# Mutating a minibinder against IbaG

The target is the acid stress protein IbaG from Chlamydiota.

Target sequence: MSIILEIKKTLKCALPDSEIYILDPRNDQTHLEAIVISPLFINLSLVKQHRIVMQPLNEHFKEGLHALALKTYTPDEWKKRQKDGD

Starting binder: MKVELLRDDNGKIDGVALIVRLNGHLFMFEFQDLTKDNPYKYSFFDIDGDYMPTDEEIKIAWKIAKEALQ

The two are predicted to dock like this:
Amino acid sequence: MSIILEIKKTLKCALPDSEIYILDPRNDQTHLEAIVISPLFINLSLVKQHRIVMQPLNEHFKEGLHALALKTYTPDEWKKRQKDGD
Amino acid sequence: MKVELLRDDNGKIDGVALIVRLNGHLFMFEFQDLTKDNPYKYSFFDIDGDYMPTDEEIKIAWKIAKEALQ
């Protein structure tokens, strides 16, 4: 199983109502980009939102993941970004 | 600039969160292992846009985070 699929599985288990997009733009399996959209982020600071995503991934960081460019959104923020940015 | 020390369930520091403006970009970084001389085990986010920080910008943020532990 690829590291991307493993990370998606881990995050989906931790955030089951989420939308999760993961890219490997360097094709190196170590510097990934992620967008996570979750209702769990509502009324949370960016630090807390990132902590929620990063904490389940602690073991992946020990096994090869080095860096994650991470964007977190609530569902409403994601909708507004798509509508206003179009 | 804003710095937050992250702690595990035992109260031990296990990381540093940093909100910093570098070269006109407002970033949030989370560094999960500060024991090395190079950035390692981290996440980042350009708060206002989609800019990807350079390796030099990441290293600057890393040094700020390490200094916050001293």
């Amino acid at each position: 199983m690829s590291i991307i699929l493993e990370i998606k599985k881990t995050l989906k288990c931790a955030l089951p109502d989420s939308e999760i997009y993961i890219l490997d733009p360097r094709n190196d399996q170590t510097h990934l980009e992620a967008i996570v959209i979750s209702p769990l982020f509502i009324n949370l600071s960016l630090v807390k939102q990132h902590r929620i995503v990063m904490q389940p991934l602690n073991e992946h960081f020990k096994e090869g993941l080095h860096a994650l460019a991470l964007k977190t959104y609530t569902p409403d923020e994601w909708k507004k970004r798509q509508k206003d940015g179009d | 600039m804003k710095v937050e020390l992250l702690r595990d369930d035992n109260g031990k520091i296990d990381g540093v969160a940093l909100i910093v403006r570098l070269n006109g970009h407002l970033f949030m970084f989370e560094f999960q292992d500060l024991t090395k001389d190079n950035p390692y085990k981290y996440s980042f986010f350009d708060i206002d846009g989609d800019y990807m920080p350079t390796d030099e910008e990441i290293k600057i943020a890393w040094k700020i985070a390490k200094e916050a532990l001293q």

All structures and binding outcomes here are computational estimates, and none has been measured.

## Y42→F

Against the starting binder, Y42→F has the predicted advantage in binding. Binder position 42, on strand 4, hydrogen-bonds through its backbone to target H66 and L68. Removing the hydroxyl preserves that pairing and the ring's contact with target A67, though packing against H66 is lost. Binder F44 gains contact with target L68, while binder E30 loses its salt bridge to target R51. A plain nonpolar ring may suit the small alanine better. This variant becomes the working design.

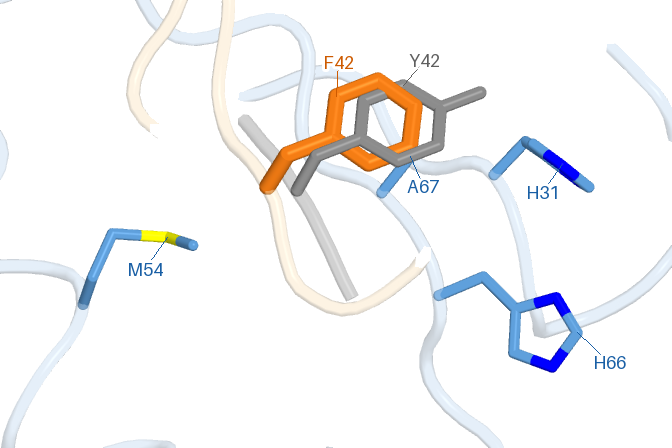
Y42→F near target H66 and A67, with the old side chain gray, the new one orange and target residues blue. In every panel, a dashed line is a polar contact in that particular model; some don't hold up in repeat predictions, and the text doesn't count them.

## F44→Y

According to the model, F44→Y greatly decreases binding. The strand 4 phenylalanine pairs with the backbone of target L68 and L70. Tyrosine keeps the L70 bond and the contact with target A69 but loses hold of L68, and binder M52 leaves A69. In this setting the hydroxyl appears to disturb the strand pairing, and F44 stays.

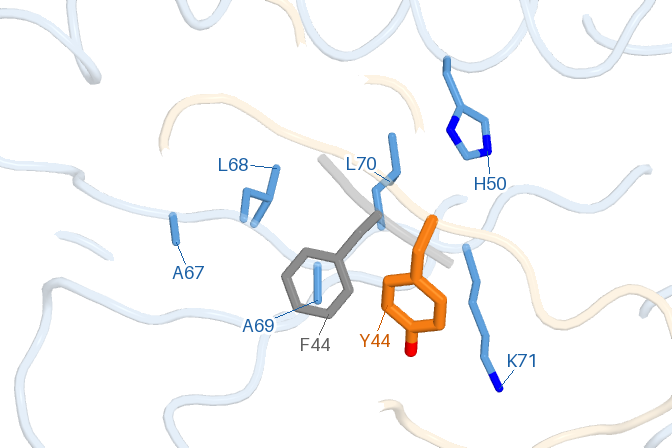
F44→Y beside target L68, A69 and L70.

## Q32→L/F42→E/F45→H

For Q32→L/F42→E/F45→H, expected binding is far weaker than the working design's, and no reliable complex emerges. The original residues touch target M54, A67 and K71, respectively. Trading the strand 4 phenylalanines for polar groups plausibly costs nonpolar packing, but the mutations cannot be judged separately.

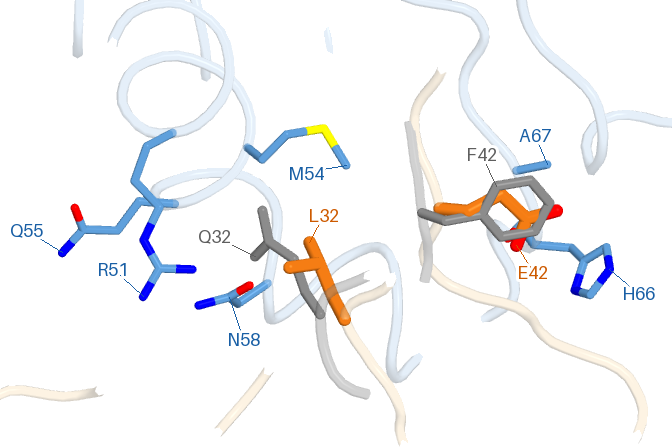
F42→E and Q32→L near target M54, H66 and A67.

## Y40→H/D50→N/D55→E

Under Y40→H/D50→N/D55→E, predicted affinity falls. In a binder loop, H40 keeps tyrosine's contact with target H66 but loses the packing and hydrogen bond to F61. Neutral N50 replaces salt bridges to target K71 and R81 with a hydrogen bond to K71. On the binder's helix, E55 loses aspartate's bridge to target R26. Any of these losses could contribute, and the variant is dropped.

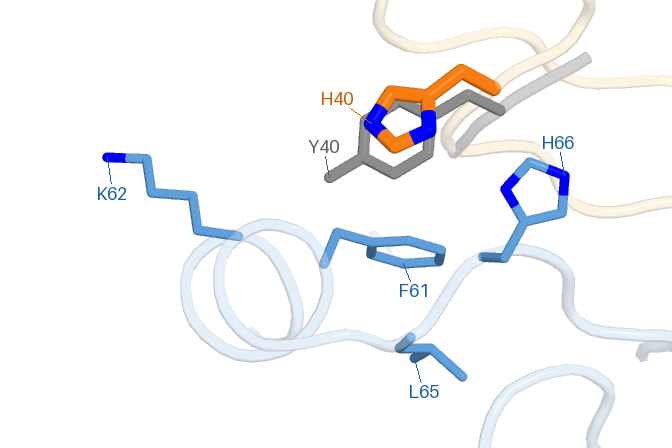
Y40→H beside target F61 and H66.

## L6→F/R7→K/F42→W

The L6→F/R7→K/F42→W variant is predicted to engage the target far less strongly than the working design. On binder strand 1, L6 rests against target R51 and the R7 backbone hydrogen-bonds to it. Larger rings at 6 and 42 may crowd the interface, but the model cannot place this variant convincingly enough to tell.

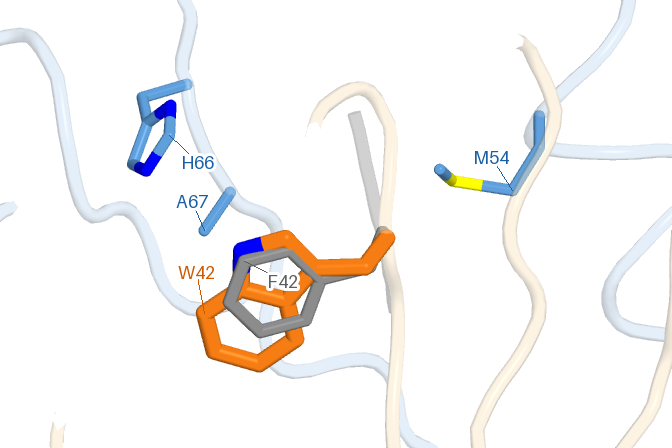
F42→W near target M54, H66 and A67.

## E30→M/K41→W/F45→L

Between E30→M/K41→W/F45→L and the working design, predicted binding is about tied. M30 adds target R51 and M54 to glutamate's contact with H50. W41 spreads across target M54, L57, N58, F61, H66 and L68, but lacks lysine's backbone pairing with H66. L45 touches target L46 as well as K71, while binder D55 loses its bridge to R26. Broader packing brings no clear net gain, and the working design stands.

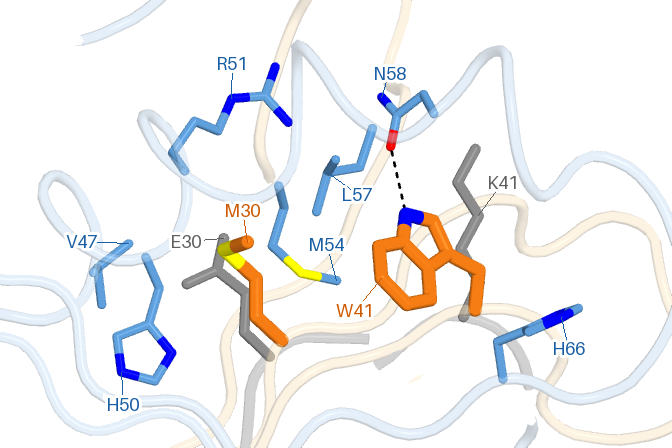
K41→W and E30→M among target H50, R51, M54, L57, N58 and H66.

## Q32→I/Y40→R/S43→I

In the model, Q32→I/Y40→R/S43→I sharply reduces binding and leaves the binder's placement uncertain. Binder S43, on strand 4, hydrogen-bonds to target H50 and lies against M54 and L70. Isoleucine cannot make that side-chain bond and may be too bulky, although losing the Y40 ring from target F61 or altering Q32 could matter as much.

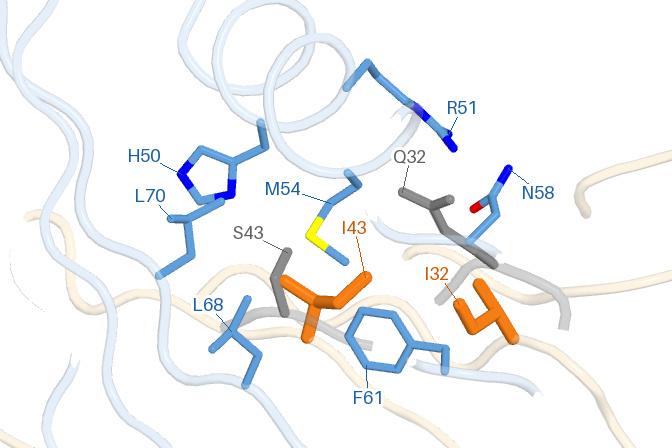
S43→I and Q32→I near target H50, M54 and L70.

## E4→I

With E4→I, binding is expected to be much weaker than the working design's. Both side chains, on binder strand 1, only graze target V47, so the contacts do not explain the drop. E4 is retained.

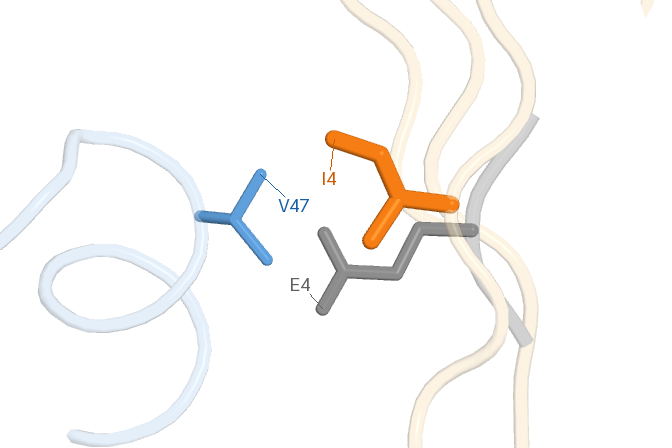
E4→I near target V47.

## E4→K/A17→G/Q32→Y

Under E4→K/A17→G/Q32→Y, computed affinity drops steeply. Y32 reaches target F61 as well as M54, and binder K41 gains a hydrogen bond to the F61 backbone. However, K4 and G17 lose touch with target V47, binder R7 and D14 release R51, and binder M28 leaves L46. The gains near F61 apparently cannot offset a looser grip on the target helix.

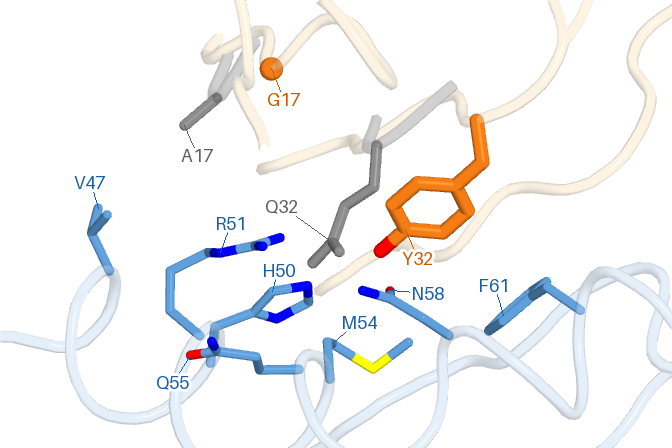
Q32→Y and A17→G near target V47, M54 and F61.

## E30→I

The E30→I variant is predicted to bind about as strongly as the working design. On binder strand 3, isoleucine keeps the contact with target H50 and adds V47, but binder R7 loses its bond to R51 and binder Q32 leaves M54. The changes seem to cancel, and E30 stays.

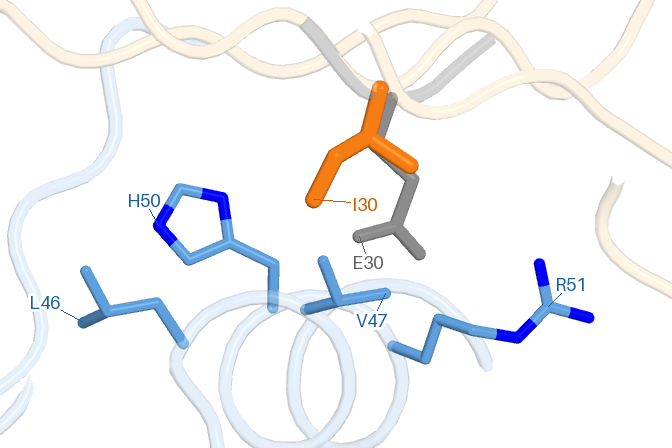
E30→I beside target V47 and H50.

## E4→K

Comparing E4→K with the working design, the predicted binding advantage goes to the working design. Lysine loses the faint contact with target V47, and the binder R7 bond to target R51 disappears. Since isoleucine also fares poorly here, the negative charge may help indirectly, perhaps by complementing R51.

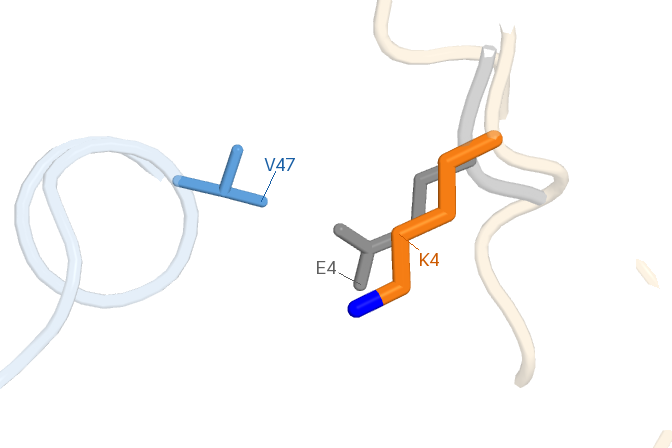
E4→K near target V47.

## Q32→S

According to the model, Q32→S decreases binding. Glutamine on binder strand 3 lies against target M54, whereas serine scarcely reaches it. The shorter side chain probably leaves the methionine less well covered, and Q32 is kept.

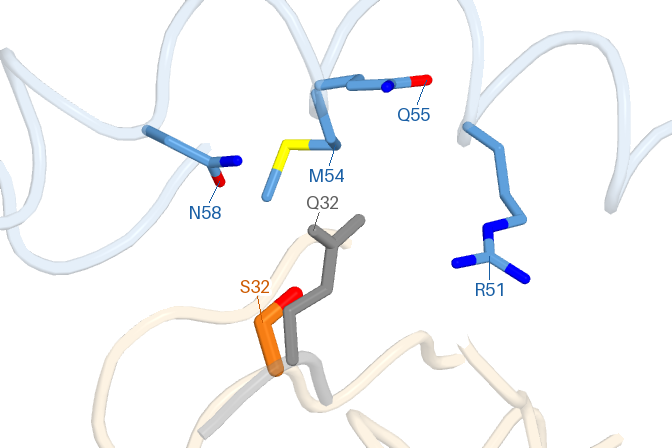
Q32→S beside target M54 and N58.

## K41→Y/S43→L/D50→K

For K41→Y/S43→L/D50→K, we would expect far weaker binding than the working design's, and no dependable arrangement is found. The mutations remove side chains that hydrogen-bond to target N58 and H50, and put a positive charge where aspartate pairs with target K71 and R81. Repulsion and crowding are both plausible, though neither is isolated.

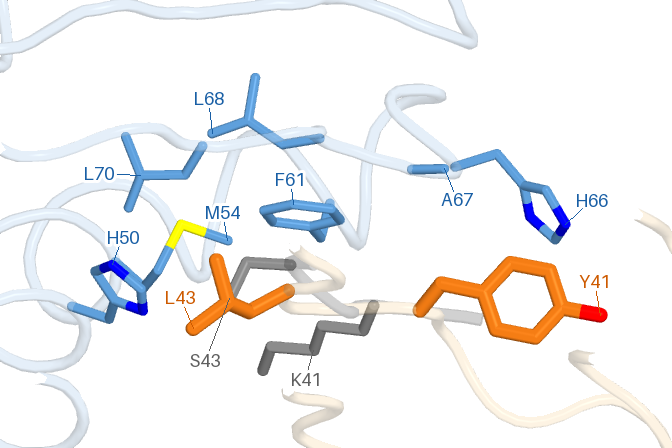
K41→Y and S43→L near target H50, M54, F61 and H66.

## G15→A/M28→L/Q32→V

Under G15→A/M28→L/Q32→V, predicted affinity rises sharply. A15, on binder strand 2, brushes target R51, where glycine has no lasting contact. L28 preserves methionine's packing against target L46, V47 and H50, and V32 spans both M54 and F61. Binder E30 now meets M54, D33 meets K62, and K41 bonds to the F61 backbone, while binder A17 and Y40 lose contacts.

Compact nonpolar side chains may seat the sheet better against the target's helices, though the credit belongs to the set. All three mutations enter the working design.

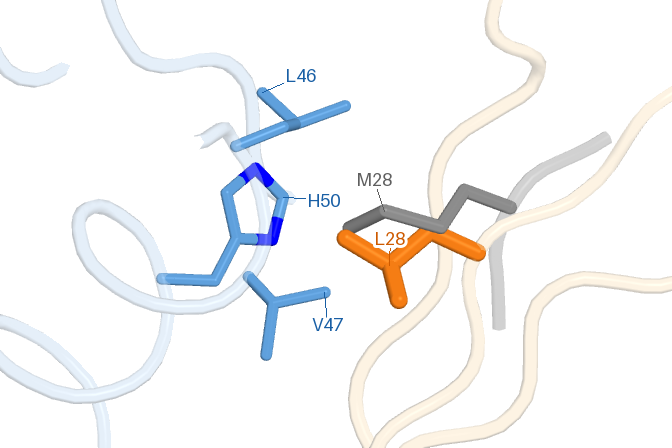
M28→L against target L46, V47 and H50.

## D33→N/F44→Y/D50→N

The D33→N/F44→Y/D50→N variant is modelled to engage the target more strongly than the working design. Loop residue N33 only skims target F61 and K62, where aspartate rests against K62. N50 exchanges a salt bridge to target K71 for a hydrogen bond. This time Y44 keeps the pairing with target L68 and L70 and the packing against L68 and A69.

The contacts do not explain the gain. Still, F44→Y and D50→N both appear in earlier setbacks, suggesting that their effects depend on the surrounding sequence. The variant is carried forward.

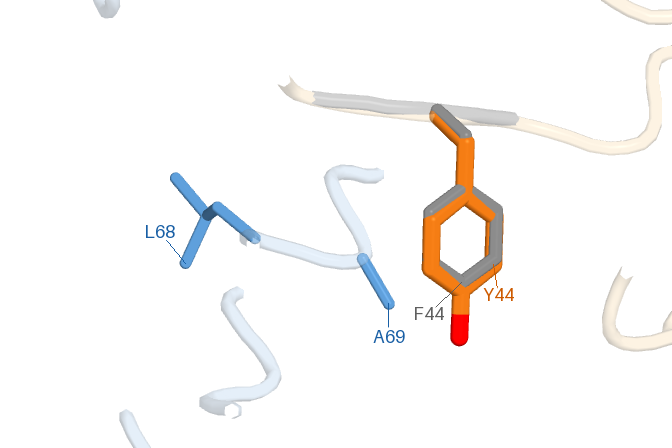
F44→Y beside target L68 and A69.

## R7→V/D8→G/K41→Y

Set against R7→V/D8→G/K41→Y, the working design has a large predicted advantage in binding. V7 retains the backbone bond to target R51, and G8, like aspartate, is only marginally in contact. Y41 still lies against target F61 and H66 but loses lysine's hydrogen bonds to the backbone of F61 and L65. That is the clearest loss, although the other mutations may contribute.

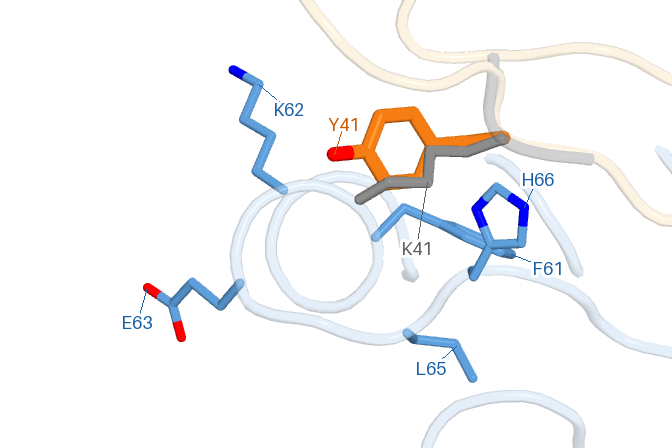
K41→Y beside target F61, L65 and H66.

## A17→D/L28→A/E30→R

According to the model, A17→D/L28→A/E30→R greatly weakens binding, with no trustworthy placement on the target. The variant puts a charge beside nonpolar target V47, trims the leucine covering L46, V47 and H50, and introduces arginine near R51. Each could plausibly upset the fit against this helix.

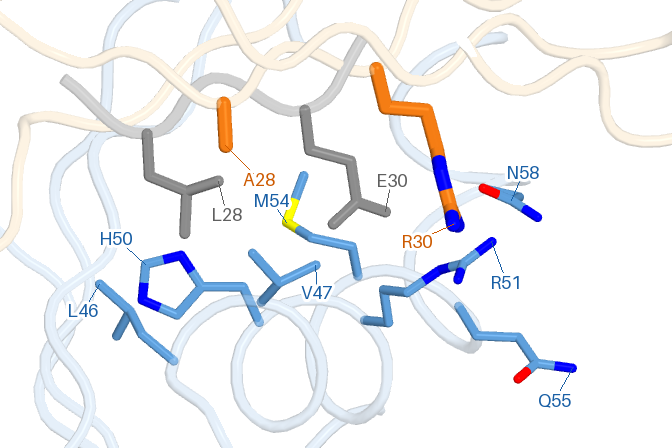
E30→R and L28→A near target L46, V47, H50, R51 and M54.

## V32→A/K41→H/F42→Y

For V32→A/K41→H/F42→Y, expected binding is far below the working design's. A32 loses target M54 and F61. H41 keeps the hydrogen bonds to target F61 and L65 but leaves H66, which Y42 now touches. New contacts from binder L6, E30 and Y40 do not compensate. The result fits the earlier costs of shortening residue 32 and having tyrosine at 42.

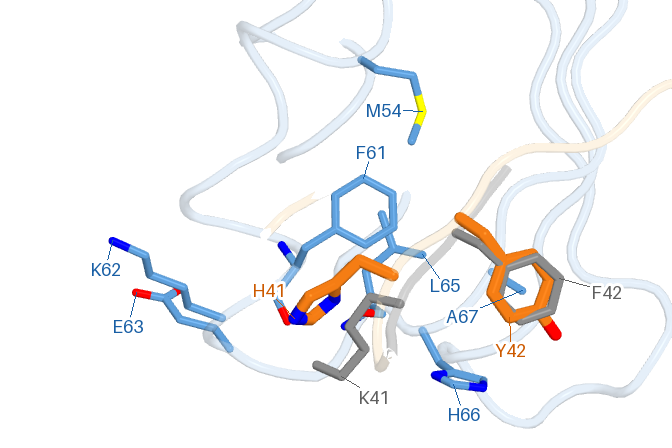
F42→Y and K41→H near target F61, L65, H66 and A67.

## The final design

The best design overall carries G15→A/M28→L/Q32→V/D33→N/Y42→F/F44→Y/D50→N. It has a confidently modelled interface and is predicted to bind far better than the starting binder.

Final binder: MKVELLRDDNGKIDAVALIVRLNGHLFLFEFVNLTKDNPYKFSYFDIDGNYMPTDEEIKIAWKIAKEALQ

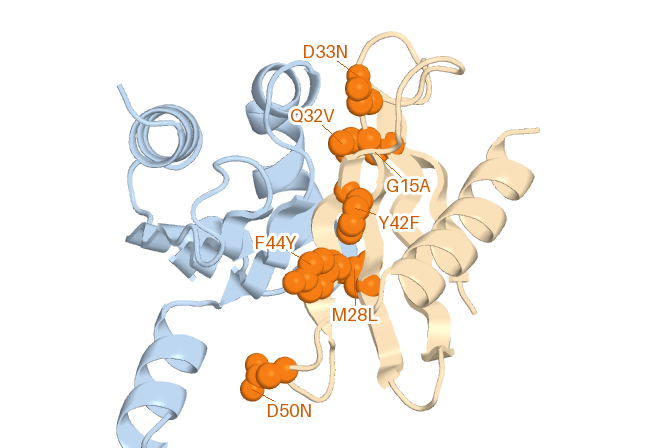
The final complex, with the target pale blue, the binder pale orange and side chains that differ from the start as orange spheres.

## What the target wants

The predictions favor a binder strand whose backbone, at positions 42 and 44, pairs with target H66, L68 and L70. Phenylalanine is preferred to tyrosine at 42. Position 44 carries an aromatic ring, with tyrosine acceptable only where the pairing survives.

They also favor nonpolar cover for the target's helices. Binder A17, L28, F45 and I47 share the patch formed by target L46, V47 and H50, while V32 spans M54 and F61 and small S43 fits against M54 and L68. Polar contacts border this core: binder R7 and D14 hold target R51, K41 bonds to the backbone of F61 and L65, and N50 bonds to K71. Position 30 tolerates nonpolar replacement without clear benefit.

The predictions argue against replacing binder E4 with isoleucine or lysine, or shrinking residue 32 to serine or alanine. With less certainty, because the mutations come in groups, they disfavor bulk at 43, tyrosine at 41, charge at 17 or 42, and positive residues facing target R51 or K71.